Edits to a nanobody directed at HpxZ

The target was the oxalurate catabolism protein HpxZ from Actinoplanes.

Target sequence: MEIDRPDVIAEVGAAFEAYERALVANDVEAILGFFAPRALRYGIADQQAGIEEQAEWRLAQGGLPPGRRLKDTDIQAYGVSTAIVTTLFGYPGSDVLGRQSQTWVRLPEGWRIVHAHVSEPSA

Starting nanobody, numbered sequentially along the chain: EVQLVESGGGLVQAGGSLRLSCAASGSNVTHILRRWYRQAPGKQRELVASILGSGRIKYVDSVKGRFTISRDNAENTLYLQMNSLKPEDTAVYYCWDLVLGLDIRSYWGQGTQVTVSS

Predicted structure:
Amino acid sequence: MEIDRPDVIAEVGAAFEAYERALVANDVEAILGFFAPRALRYGIADQQAGIEEQAEWRLAQGGLPPGRRLKDTDIQAYGVSTAIVTTLFGYPGSDVLGRQSQTWVRLPEGWRIVHAHVSEPSA
Amino acid sequence: EVQLVESGGGLVQAGGSLRLSCAASGSNVTHILRRWYRQAPGKQRELVASILGSGRIKYVDSVKGRFTISRDNAENTLYLQMNSLKPEDTAVYYCWDLVLGLDIRSYWGQGTQVTVSS
């Protein structure tokens, strides 16, 4: 198994950047397209088992606050079809950084998030 | 490509019933989330009822116990059974569908008028 193959890192990086753009734009249709249909997402105060629950949840709330910034984004690739993307994220006016962890797999339809976890430390 | 066509609207007396239908065109579509919305004159469009692809159902409080959302997967059709109708239920009713095909896309029907006379 090759680890951190440069072409795999580049593919996942492009997919992750596209996901983050959709997230910032609150483009719910595009956001959901980055998840595998059965993906489990644990949010800071919520959870969604599969894209049906995630669709309902995202449509029930507004988008992210403005000014989201990422810090220390890292991609680890294991073979050609599995990757972990981790990043810190923050907003203007706060020193608290959230944490986002995602498991990506290469499916026939492209790279997809199969699991996501988002947390914030206690202030 | 999906087209949604509502039917079953009309004029009914208070206390009466109507059944709305929403036929979705296209074969072998996967429905992620389907909803009925309504828009009364001079008001914003509001959610009435929703059903997930898994079958979980939600209603706005004002229609709970009176309206029932359901579906027929074989005919690709969404229904809204409206009982104990009140004048405040008067609105254009729209179906809405979030579909997984090649992409994830949402679609609106053109609406069907429901008028409840006192």

All structures and outcomes described here were computed rather than measured, with each effect judged at the interface of a predicted complex.

The first candidate carried I32L in CDR1, where the binder's Ile32 lay against target Ile51 and Glu52. Predicted affinity fell sharply, and the starting sequence remained the working design. The edited binder could not be placed reliably on the target. Leucine is as large and about as hydrophobic as isoleucine, so the position of the side-chain branch probably mattered.

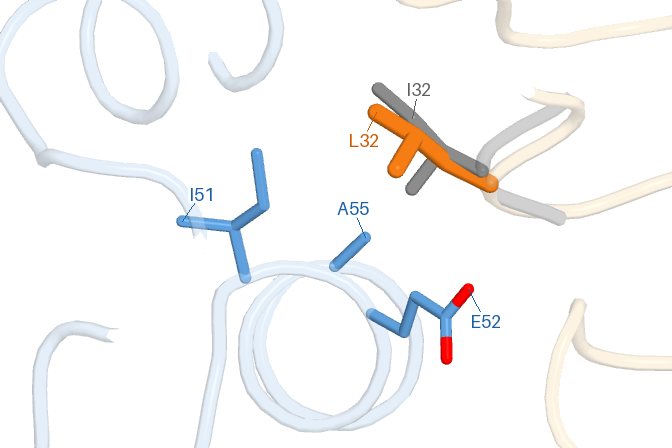
The I32L edit beside target Ile51, Glu52 and Ala55, with the old side chain in gray, the new one in orange and target residues in blue. These views use one predicted model apiece and draw its polar contacts as dashes; the text follows the consensus of the predictions, so the two can differ.

The edit L98M changed a CDR3 leucine that only grazed target Glu29, Leu32 and Ala55. It was predicted to stabilize the complex greatly, and this candidate became the working design. Met98 rested against target Leu32, suggesting that its longer, flexible side chain reached a hydrophobic surface that the branched leucine had fitted poorly.

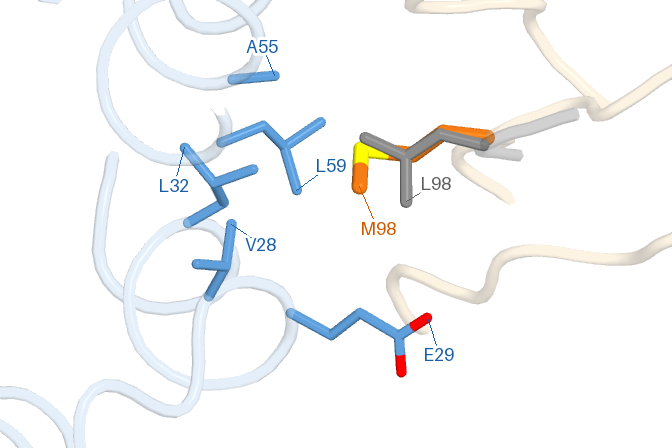
The L98M edit with target Val28, Glu29, Leu32, Ala55 and Leu59.

In CDR1, L33A shortened a leucine that contacted target Ala55 in the working design. The candidate was expected to be a much weaker binder and was set aside. No dependable binding arrangement emerged, perhaps because a lone methyl group left empty space against the target's helical surface.

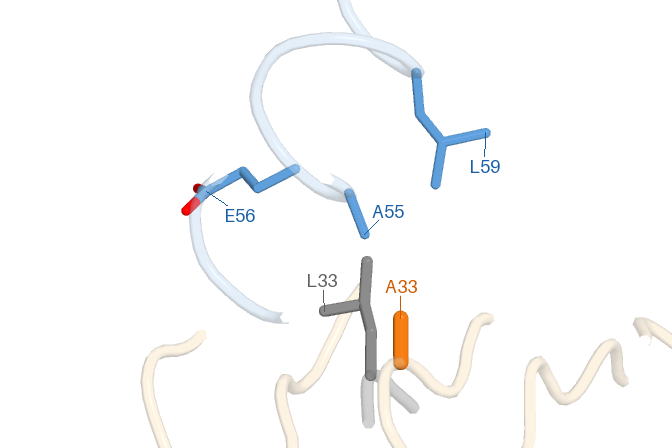
The L33A edit with target Ala55, Glu56 and Leu59.

The next candidate combined R35N in CDR1 with S54T in CDR2. The binder's Arg35 leaned on target Leu59, while Ser54 hydrogen-bonded to target Glu52, partly through a backbone bond. The predicted effect was strongly negative, and neither edit was kept. The binder's placement became uncertain. Asparagine may have been too short to reach Leu59, or threonine's methyl group may have disturbed the bonds to Glu52, but the two effects could not be separated.

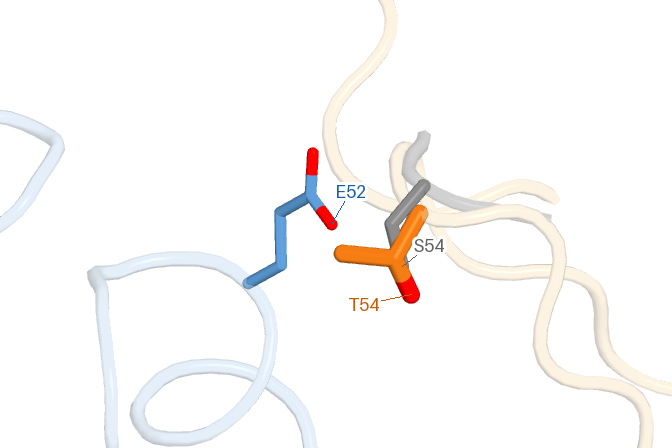
The S54T edit near target Glu52, with the candidate laid onto the working design's pose.

With S106E, an acidic residue replaced a CDR3 serine that made backbone and side-chain hydrogen bonds with target Glu29. This was predicted to be very harmful, so the serine stayed. Glu106 kept the backbone bond and touched Glu29, but brought two negative charges together, and the binder's Ile104 lost its own contact with Glu29. Charge repulsion was the likely cause.

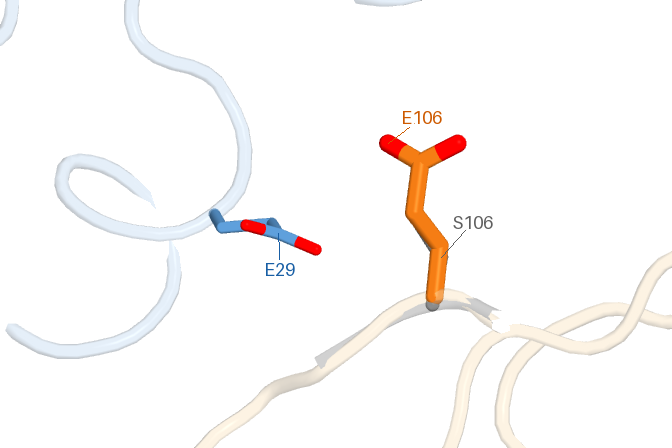
The S106E edit beside target Glu29.

The CDR2 edit S50R put arginine in place of a serine that lightly touched target Glu56. Predicted affinity dropped steeply, and the edit was discarded. Although arginine can pair with glutamate, the modelled binder found no convincing position. There may have been too little room for so long a side chain.

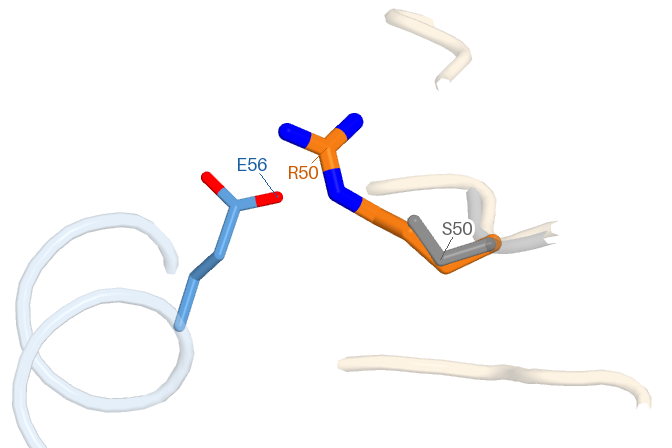
The S50R edit near target Glu56, with the candidate superimposed on the working design's pose.

In CDR3, L100F introduced an aromatic ring where leucine had brushed target Pro37 and Ile51. The candidate was expected to bind more weakly and was not adopted. Phe100 made no consistent contact with the target, so the ring apparently gave up the leucine's marginal contacts without supplying any of its own.

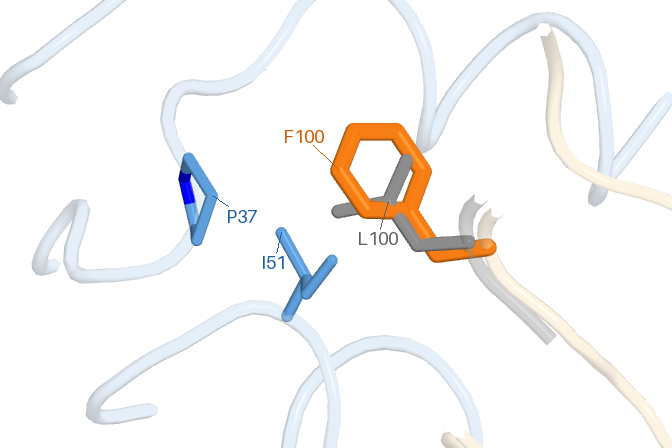
The L100F edit with target Pro37 and Ile51.

The edit L52S exchanged a CDR2 leucine, which sat against target Glu52, for a small polar residue. It was predicted to be harmless but brought no gain, and the working design kept leucine. Ser52 only just reached Glu52, which suggested that close packing by this binder side chain contributed little.

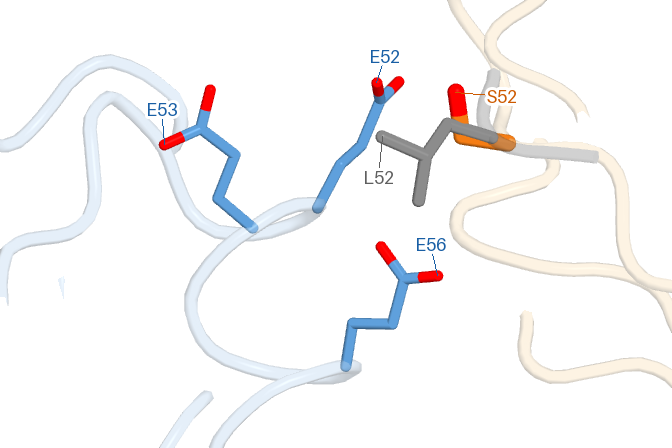
The L52S edit with target Glu52, Glu53 and Glu56.

Another candidate, L100Y, again replaced the binder leucine that skimmed target Pro37 and Ile51. Predicted affinity was essentially unchanged, and Leu100 was retained. Tyr100 made only a faint contact with target Glu109. Its hydroxyl may have suited this peripheral site better than phenylalanine's bare ring, but such light contacts did not clearly explain the difference.

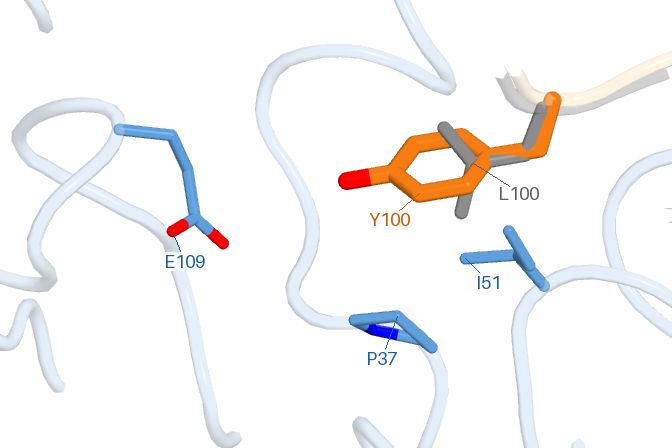
The L100Y edit with target Pro37, Ile51 and Glu109.

The edit I32P placed proline in CDR1, where isoleucine met target Ile51 and Glu52. It was predicted to destabilize the complex severely and was dropped. No reliable pose was obtained. Proline could have distorted the loop, although the similar result with leucine pointed to a shared cause, the loss of isoleucine's particular fit.

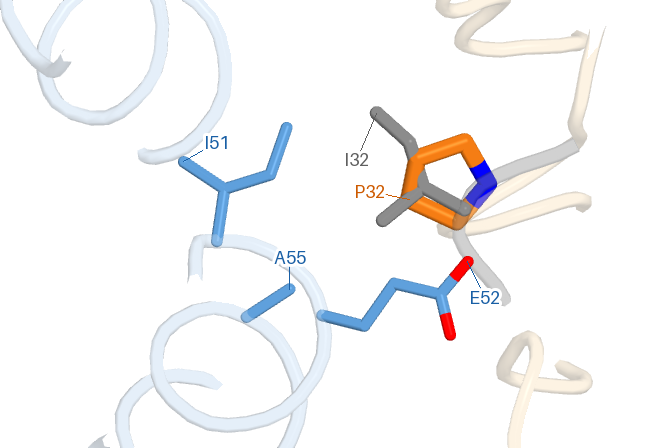
The I32P edit with target Ile51, Glu52 and Ala55.

In CDR2, G53E added an acidic side chain to a glycine in slight contact with target Glu52. A large fall in predicted affinity followed, and glycine was kept. Glu53 still made only glancing contact with Glu52, so the contacts offered little explanation. Repulsion from the acidic surface or strain in a turn that needed glycine were both plausible.

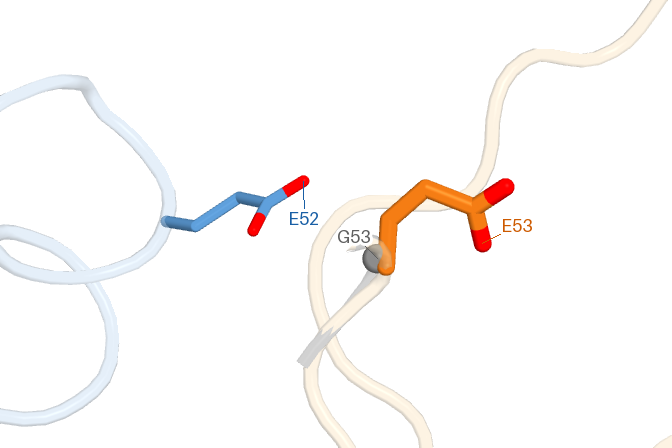
The G53E edit beside target Glu52.

The edits R35Y and K58A were made together. Arg35 in CDR1 contacted target Leu59, and Lys58 in CDR2 lay along target Glu56 and formed a salt bridge with it. The pair was predicted to be highly harmful and was not carried forward. The complex had no well-defined arrangement. Removing the salt bridge was a reasonable explanation, but both candidates that replaced Arg35 had fared badly, and neither isolated its role.

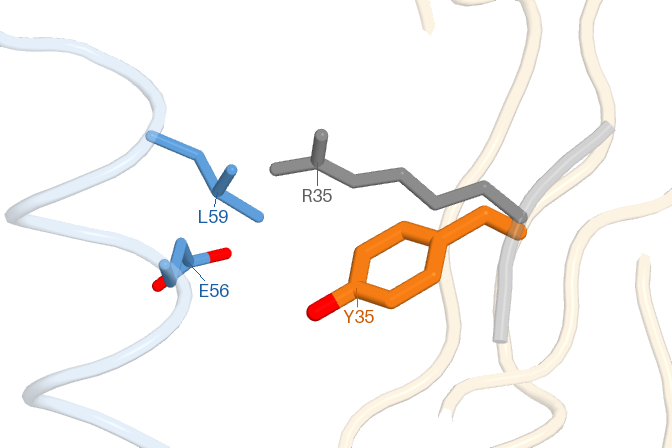
The R35Y edit near target Glu56 and Leu59, with the candidate overlaid on the working design's pose.

The edit M98W enlarged the CDR3 methionine that rested on target Leu32. A far weaker binder was expected, and Met98 remained. The candidate could not be positioned with confidence. Taken with the leucine result, this suggested that the site favored a slender, adaptable side chain over a branched or bulky one.

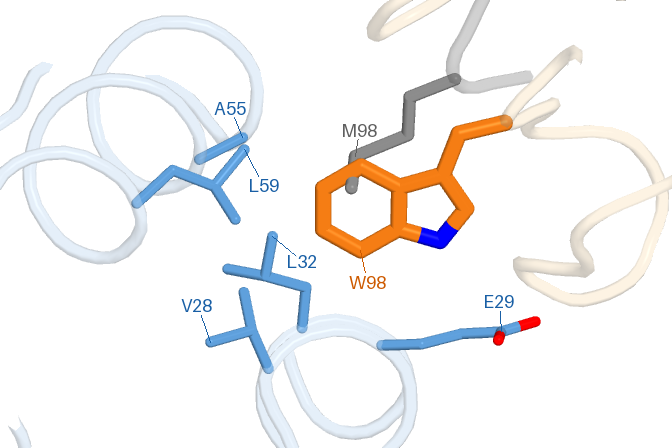
The M98W edit with target Val28, Glu29, Leu32, Ala55 and Leu59.

The next candidate paired R34S with S54H. Arg34 in CDR1 had no persistent contact with the target, whereas Ser54 in CDR2 hydrogen-bonded to target Glu52. Predicted affinity rose, and both edits entered the working design. His54 preserved the hydrogen bonding and also pressed against Glu52, while the binder's Gly53 gained a backbone hydrogen bond to that glutamate. Ser34, like the arginine, made no lasting target contact. The closer fit around Glu52 may have accounted for the gain, though an indirect contribution from R34S could not be excluded.

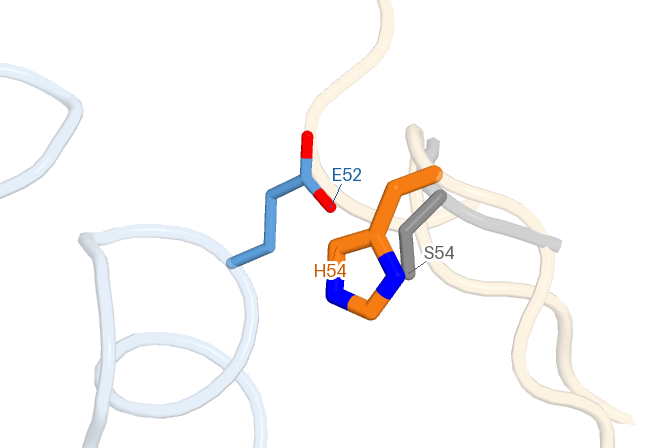
The S54H edit beside target Glu52.

With L33N, a polar amide replaced the CDR1 leucine, which now contacted target Ala55 and Glu56. The predicted effect was large and negative, leaving the working design unchanged. As with alanine, no trustworthy pose was found. Asparagine is closer to leucine in size, so the position probably needed hydrophobic character as well as bulk.

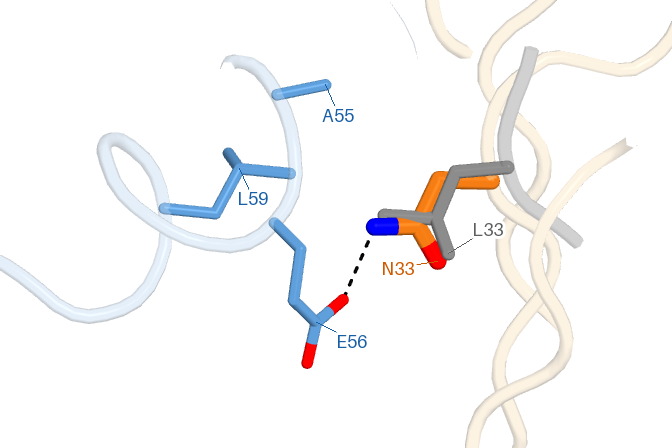
The L33N edit with target Ala55, Glu56 and Leu59.

Adjacent CDR2 residues were changed by L52M and G53F. The binder's Leu52 lay against target Glu52 and Glu56, and Gly53 made its backbone hydrogen bond to Glu52. Together the edits were predicted to destabilize the complex greatly, and both were rejected. Met52 touched target Glu52, Glu53 and Glu56, while Phe53 contacted Glu52 but lacked the backbone bond. Because glutamate had also been poorly tolerated at binder position 53, losing glycine was the likelier cause, although L52M was not tested alone.

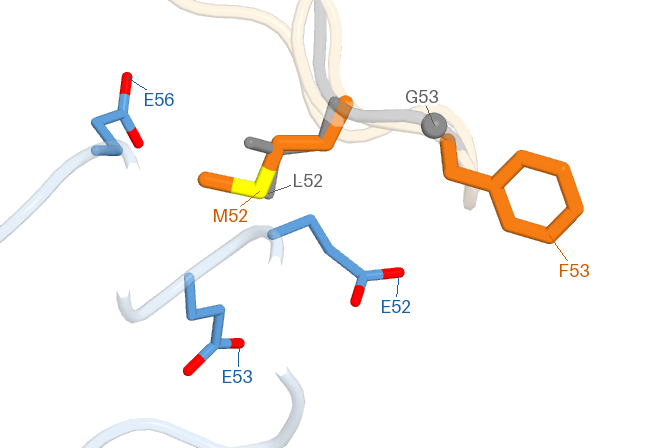
The L52M and G53F edits with target Glu52, Glu53 and Glu56.

The edit S106R gave a positive charge to the CDR3 position where serine hydrogen-bonded to target Glu29. It was predicted to be helpful and was taken into the working design. Arg106 lay against Glu29 and formed a salt bridge in place of the serine's hydrogen bonds, while the binder's Met98 shifted its contact from target Leu32 to Glu29. The opposite outcomes of arginine and glutamate here supported charge complementarity as the reason.

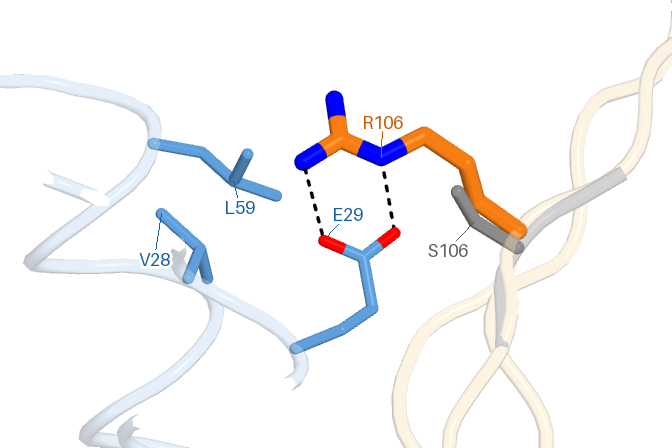
The S106R edit with target Val28, Glu29 and Leu59.

The best design overall carried R34S, S54H, L98M and S106R, and was expected to be a much stronger binder than the starting nanobody.

Final sequence: EVQLVESGGGLVQAGGSLRLSCAASGSNVTHILSRWYRQAPGKQRELVASILGHGRIKYVDSVKGRFTISRDNAENTLYLQMNSLKPEDTAVYYCWDMVLGLDIRRYWGQGTQVTVSS

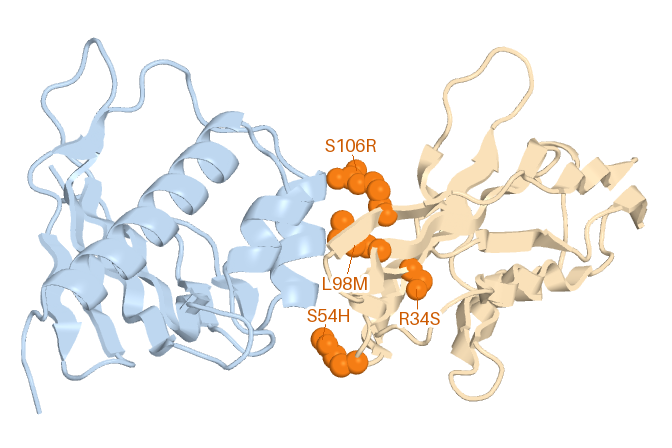
The whole final complex, with the target in pale blue, the binder in pale orange and the side chains that differ from the start as orange spheres.

Overall, the predictions favored a binder that met this acidic, helical surface with well-placed positive charges and closely fitting hydrophobic side chains. In the final model, binder Arg106, Arg56 and Lys58 formed salt bridges with target Glu29, Glu53 and Glu56, respectively. Binder Ile32 covered target Ile51 and Glu52, Leu33 met target Glu56, Trp96 met target Leu59, and Ile104 lay against target Glu29 and Leu32. Of these binder residues, Arg56, Trp96 and Ile104 were never edited, so their importance rested on contacts alone. Among the side chains tried, the predictions preferred isoleucine at binder position 32, leucine at 33, flexible methionine at 98 and arginine at 106. They also favored glycine at 53 and, in combination with Ser34, histidine at 54, with Gly53 and His54 both hydrogen-bonded to target Glu52. Binder positions 52 and 100 were more forgiving, accepting serine and tyrosine, respectively.

The predictions disfavored acidic residues at binder positions 53 and 106, a change of shape at 32, small or polar residues at 33, tryptophan at 98, phenylalanine at 100, and the paired edits that removed Arg35. Positive charge was not enough in itself: arginine was predicted to weaken binding greatly at position 50, and to strengthen it at 106, where it paired with a target glutamate.